Student: How does a binder grip a site that mixes greasy and aromatic side chains with charged groups and exposed backbone? Our target is a pyridoxamine 5'-phosphate oxidase family protein from Acidimicrobiia, possibly just one domain of it.

Target sequence: MGTVAGDTVPWADFEHADPTLARLVQERLESHRHAVLATLRTDGSPRLSGMEAPIRSGQLWLAMTPGSLKAEDLGRDPRYSLHSAPDSEDLSEGDARIDGVVLAADPGQQAEFVAGHRYHVEDPSIMELYLALIKGVVLVRVLEDSLLIESWTPSRGRSTQRRQ

Starting nanobody: QVQLQESGGGLVQAGGSLRLSCAKSGRDDDIFVMGWFRQAPGKEREFVAAINLFLRATNYADSVKGRFTILRDKGMNTAYLQMNSLEPEDTAVYYCAAVDSMFPKEGEYDFWGQGTQVTVSS

Co-folded model of the target and the binder:
């Protein structure tokens, strides 16, 4: 097991620790309807799929079709990586990536997620809804003719590299 | 590519009923929601009803609640709009729409049918 308890945090903790980076990352994730999710197949090989990853009520949510292959992957191995839709070739807005593990939403969290929508959900217990806990964040963009690489982890906080 | 075909429109007397059908075909990976919109002459297209094909979650415009019901078939390829207690102001072209978002905002539907006319006479 490579993951240690306490080295992952919910979105709210990341946002509180680094509100500027969290805003930029959120803007990248919300630039398109779908981000790209990476999960692990039974044999450990990667699966990529498009999905919505809304940020609401202090959580990064992953909502998916019941019984989908990505939901089955996460039920078996909760590790994920989430990448914003790729930016333009000049990276002026940037690319964002979040890595971590998921937790299945409990009934109270399911109710909270649904309350933010106008849909009448006939049976909320069948939702495949996960909270994405954060182990690390990376934002890459071009700023002033340099490549700016900003990373964040709960233990280290923000680290910034600039390359020409 | 997802294709949508409406059917079931026509002329009906006020107080009557119609059932519209929308069949989707083609590549439909990750289509989560099908919905109905309508546009009366000289008016903006407005939302009527939507259903999530997997969760059976529904949403209705206030003007149709209690009168219209959106349903889906077992195969998840057809959405229906049962319209009861029809009024002359329900007269419009009704469009089926679909999207690959679990909880779409009104402007986020990407796939559209050609429309079917519903005319309610007094």

Tutor: It has to cover the nonpolar surface while giving buried polar groups a partner. All structures and outcomes here are computational predictions, not measurements. Numbering runs sequentially along each chain, not by an antibody scheme. Mutations are always in the binder, and each trial is compared with the parent, the best design so far.

Student: The first trial makes N52Q and N59W in CDR2. N52 has no steady contact, while N59 lies against the target's R118 and Y119. What happens to the interaction?

Tutor: It is predicted to tighten greatly, and both mutations are kept. Q52 grazes the target's Y119, W59 keeps the old partners, and binder P104 gains a backbone hydrogen bond to Y119. The broad indole plausibly covers arginine and tyrosine better, though either mutation could be responsible.

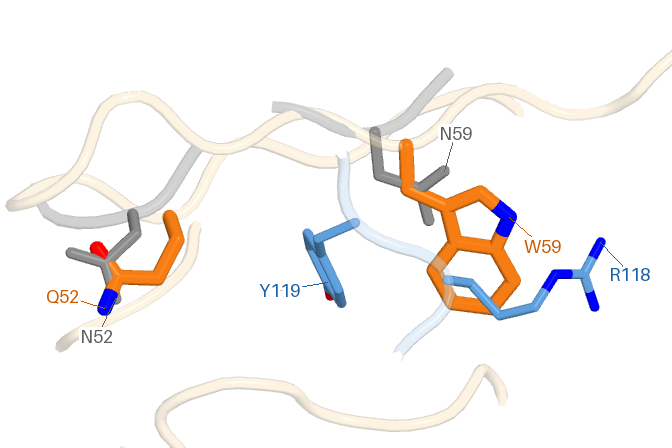
N59W and N52Q near the target's R118 and Y119, with old side chains gray, new ones orange and target residues blue. Only one of the repeated predictions is pictured each time, with dashes for its possible hydrogen bonds; the text goes by what most predictions agree on, which may be fewer bonds.

Student: Next are S101P and M102K in CDR3. S101 hydrogen-bonds to the target's E52; M102 bonds to E52 through its backbone and touches A63. Upgrade or downgrade?

Tutor: A large predicted downgrade, with no reliable docking. Proline removes a hydroxyl and constrains the loop, while lysine brings charge to a nonpolar contact. Either could hurt.

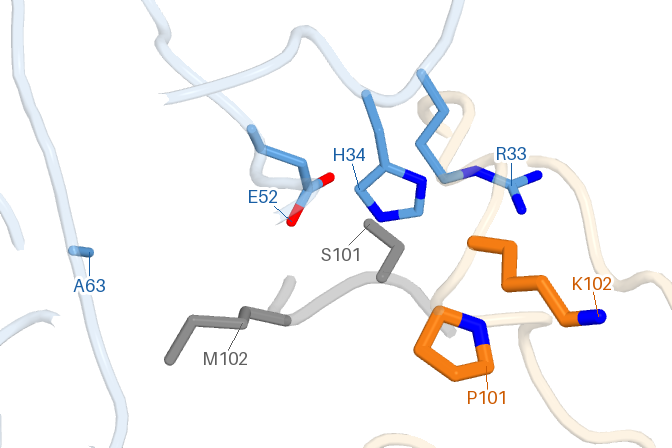
M102K and S101P laid onto the parent's pose, by the target's R33, H34, E52 and A63.

Student: Now M102F, at that same spot, with Y109F, where the tyrosine only brushes the target's Y119. How does this bind?

Tutor: More tightly in the model, so both join the parent. F102 keeps the backbone bond and extends from the target's A63 to M64 and T65, while binder F103 gains V121. F109 still just brushes Y119. The ring at 102 may fill space better, but this trial cannot apportion credit.

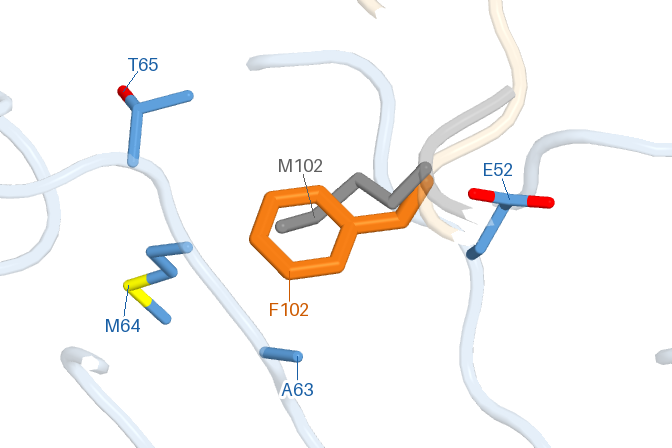
M102F beside the target's E52, A63, M64 and T65.

Student: How does F102Y with F109Y fare? Each adds a hydroxyl, one to the ring against the target's A63, M64 and T65, the other to the ring skimming Y119.

Tutor: Far worse, by prediction. Y102 hydrogen-bonds to the target's M64 backbone and Y109 to Y119, but Y102 loses T65. Binder F32, F103 and P104 each lose an interaction too. The new bonds seem not to repay the disturbed fit.

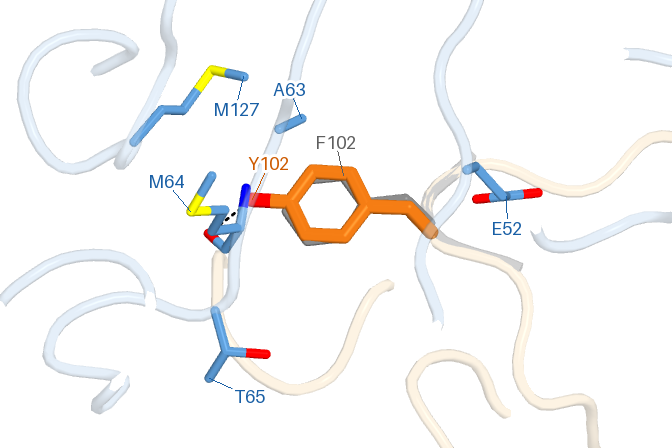
F102Y among the target's E52, A63, M64, T65 and M127.

Student: What do A50F and L55D do? In CDR2, A50 rests on the target's Y119, and L55 on I126 and M127.

Tutor: They are expected to loosen the interaction severely, leaving no dependable pose. Phenylalanine may crowd a space that suits alanine, and aspartate would be costly to bury against greasy side chains.

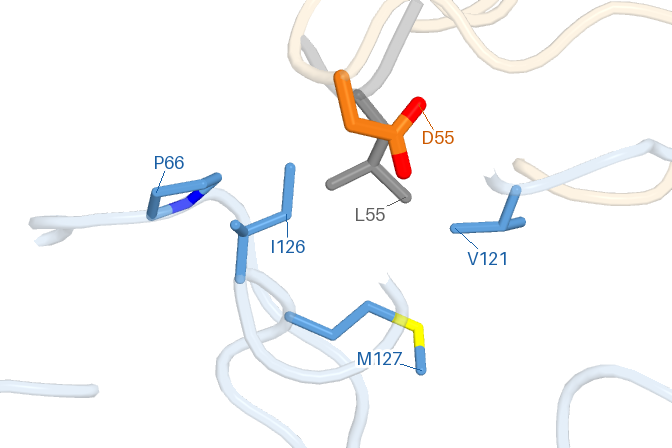
L55D laid onto the parent's pose, near the target's P66, V121, I126 and M127.

Student: Take S101E with D110W. S101 touches the target's R33 and bonds to E52, while D110 forms a salt bridge with R33. Is that an upgrade?

Tutor: It is a steep predicted downgrade, and the binding position becomes uncertain. Glutamate would face the like-charged E52 of the target, and tryptophan cannot make the salt bridge. Both are plausible causes.

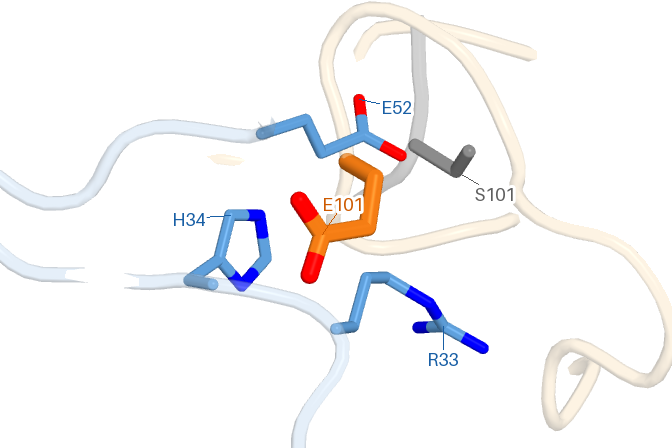
S101E laid onto the parent's pose, by the target's R33, H34 and E52.

Student: Then come F102N and E108P. F102 covers the target's A63 through T65, and E108's backbone bonds to R33. How does this variant bind?

Tutor: Much more weakly, the model suggests, with no convincing complex. Asparagine gives up the ring's nonpolar surface, and proline could reshape the backbone that meets the target's R33.

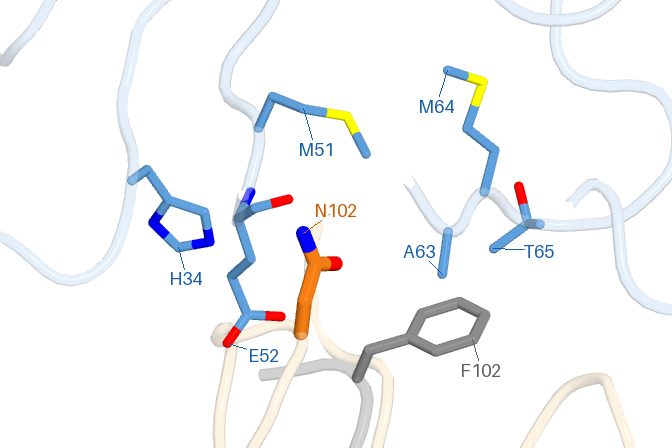
F102N laid onto the parent's pose, near the target's H34, M51, E52, A63, M64 and T65.

Student: How does L55R fare alone, replacing the leucine against the target's I126 and M127?

Tutor: Its predicted binding is far worse, without a credible pose. Taken with the aspartate variant, this suggests the patch wants a hydrophobic partner rather than either charge.

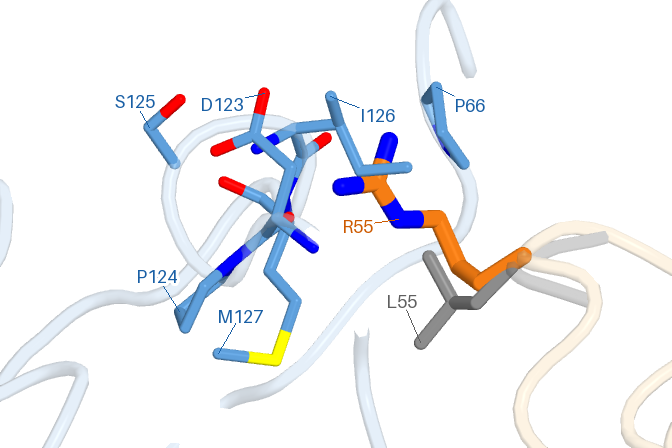
L55R laid onto the parent's pose, near the target's P66, D123, P124, S125, I126 and M127.

Student: R56 in CDR2 hardly meets the target's H120, and V99 in CDR3 hardly meets R33. What do R56I and V99A do?

Tutor: They sharply loosen the computed interaction, and no trustworthy pose emerges. Such faint contacts don't explain it; perhaps one residue supports its loop's shape.

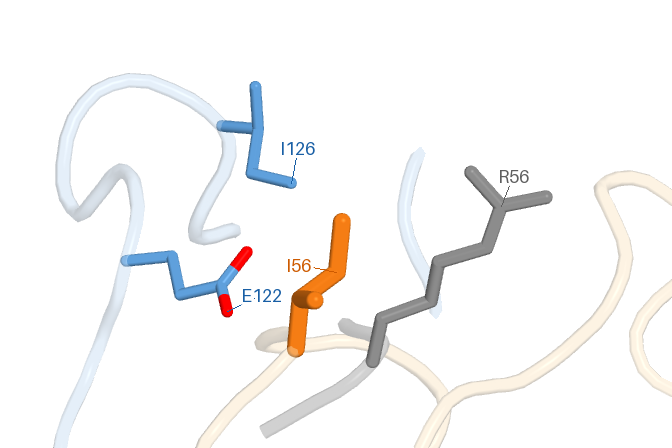
R56I with the target's E122 and I126.

Student: Is S101R an upgrade or a downgrade? The serine sits by the target's R33 and bonds to E52.

Tutor: A predicted downgrade. R101 forms a salt bridge with the target's E52 but also approaches the positive R33, and binder E108 loses its bond to R33. With both charges nearby, a small neutral residue probably fits best.

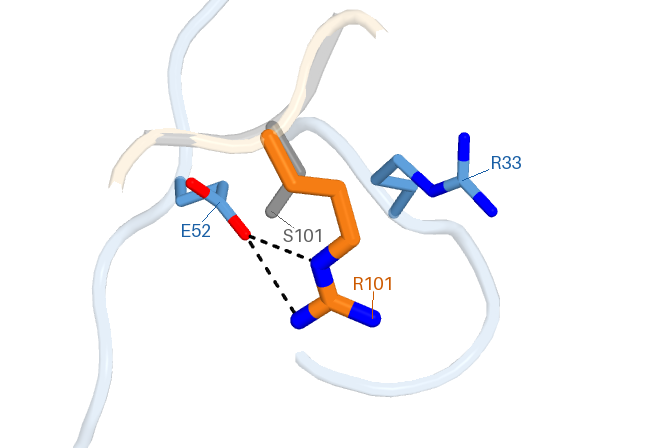
S101R with the target's R33 and E52.

Student: D100 in CDR3 makes a salt bridge with the target's R33, lies against H34 and bonds to it through the backbone. How does D100Q bind?

Tutor: Far more weakly, as modelled, with no secure placement. Glutamine is longer and uncharged, and either difference might upset the fit beside the target's H34.

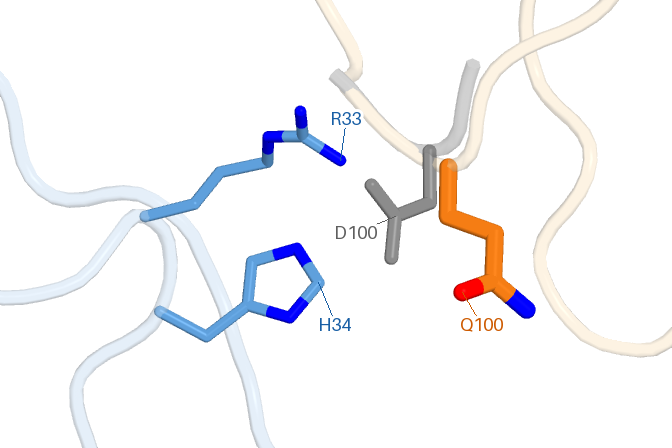
D100Q with the target's R33 and H34.

Student: And how does F109N fare, given that the ring only skims the target's Y119?

Tutor: Much worse in the prediction, which finds no reliable pose. The lost contact seems too slight to explain that. The ring may brace CDR3 from within.

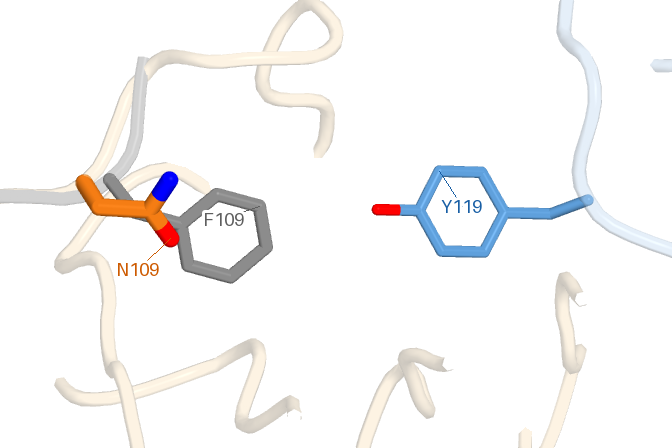
F109N laid onto the parent's pose, near the target's Y119.

Student: In CDR1, F32 leans on the target's T65. What does F32Q do to the interaction?

Tutor: It tightens it greatly in the model, and Q32 is carried forward. Glutamine still touches the target's T65, while binder F102 now reaches F113 and M127. Binder D100 loses its salt bridge, so that bond looks dispensable. Removing the ring at 32 may let CDR3 settle deeper.

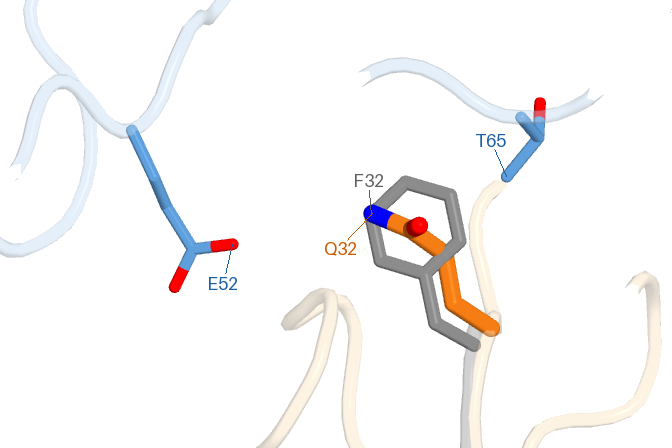
F32Q with the target's E52 and T65.

Student: Next, D100Y with E106Q. D100 still holds the target's H34, and E106 just grazes R118. Upgrade or downgrade?

Tutor: A large computed downgrade, with the docking left in doubt. Tyrosine may be too bulky beside the target's H34, though losing either negative charge could matter.

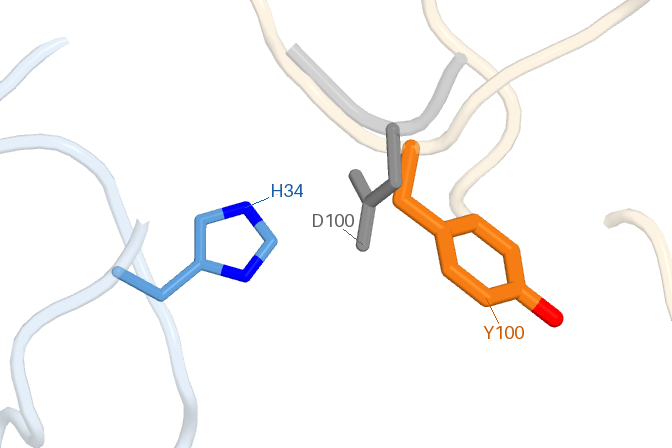
D100Y with the target's H34.

Student: How does Q52L with D100N bind? Q52 now lightly touches the target's T65, and D100 has that same hold on H34.

Tutor: Predicted binding is far weaker. L52 meets the target's Y119, but N100 loses the backbone bond and only skims R33 and H34. Other contacts shuffle, with binder Q32, A50 and L55 each losing one. Asparagine is about aspartate's size, so charge may matter here, though L52 could also cause the shift.

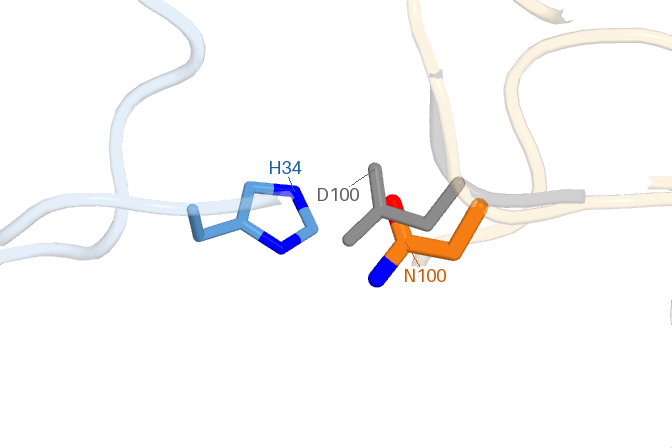
D100N with the target's H34.

Student: How does F102M fare by itself? The ring now touches the target's A63, M64, T65, F113 and M127.

Tutor: Worse, by prediction. Methionine keeps the backbone bond and the target's A63 and M127, but loses M64, T65 and F113. This isolates the benefit of phenylalanine, whose flat ring probably fills the pocket more completely.

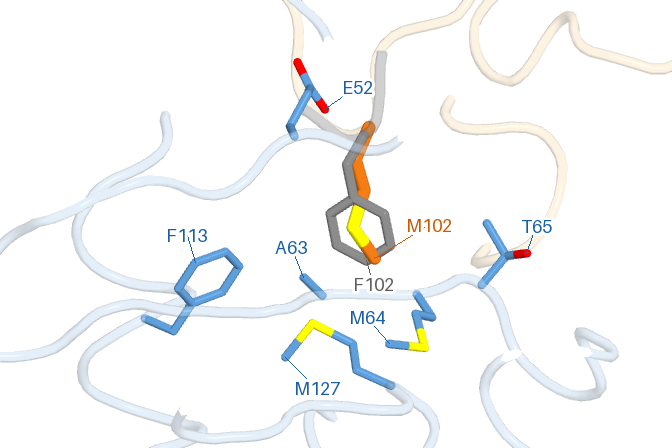
F102M among the target's E52, A63, M64, T65, F113 and M127.

Student: What do W59D and F102H do? W59 covers the target's R118 and Y119, and F102 fills that pocket.

Tutor: They greatly loosen the modelled interaction. D59 keeps its neighbours and adds a salt bridge with the target's R118. H102 adds a hydrogen bond to E52, but of the pocket walls retains only A63. Binder P104 also loses its bond to Y119. New polar bonds apparently cannot replace the lost nonpolar coverage.

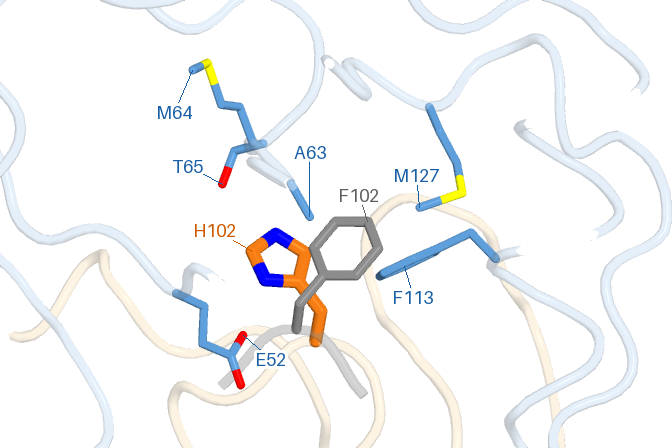
F102H among the target's E52, A63, M64, T65, F113 and M127.

Student: F103 in CDR3 nestles among the target's F113, H117, Y119 and V121. Is F103W an upgrade?

Tutor: It is a large predicted downgrade. W103 keeps those partners and adds the target's V114 and M127, while binder F102 loses M64. The contacts don't fully explain so big a drop, but the larger ring may push its neighbour out of place.

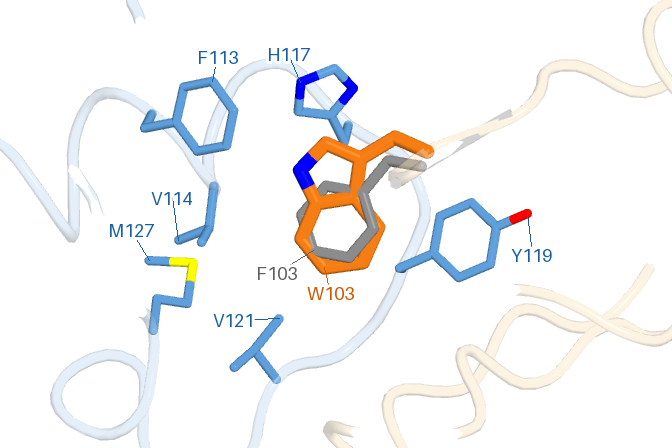
F103W among the target's F113, V114, H117, Y119, V121 and M127.

Student: Which design comes out best overall?

Tutor: The one carrying F32Q, N52Q, N59W, M102F and Y109F. It has a confidently modelled interface and is predicted to bind far better than the start.

Final sequence: QVQLQESGGGLVQAGGSLRLSCAKSGRDDDIQVMGWFRQAPGKEREFVAAIQLFLRATWYADSVKGRFTILRDKGMNTAYLQMNSLEPEDTAVYYCAAVDSFFPKEGEFDFWGQGTQVTVSS

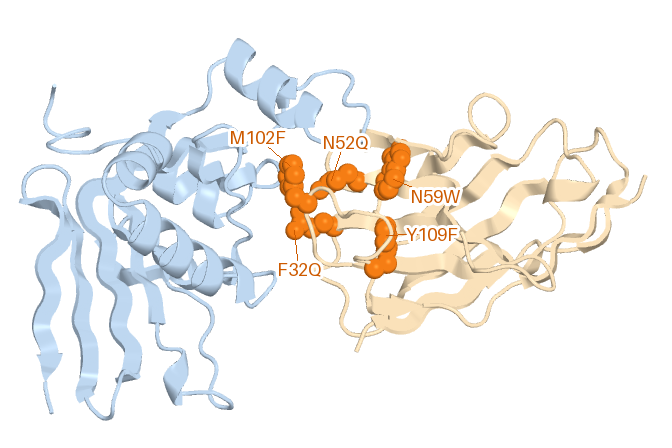
The final complex, with the target pale blue, the binder pale orange and side chains that differ from the start as orange spheres.

Student: So what does this target want from a binder?

Tutor: The predictions favor a snug, largely nonpolar core. Binder F102 fills the pocket formed by the target's A63, M64, T65, F113 and M127, with F103 next door against F113, H117, Y119 and V121. In CDR2, they favor leucine at 55 against the target's P66, I126 and M127, and tryptophan at 59 over R118 and Y119, though W59 arrives only together with Q52. At 32, glutamine beats phenylalanine, and an aromatic ring at 109 seems useful despite little contact.

Around that core, the favored design keeps its polar anchors: D100 at the target's H34, a small S101 at E52, D110 at R33, and backbone bonds from T58, F102, P104 and E108 to the target's H120, E52, Y119 and R33, respectively. The predictions argue against charge at 55 or 101, polar side chains at 102, extra bulk at 103 and replacing D100. Above all, they discourage trading close nonpolar fit for an added hydrogen bond or salt bridge.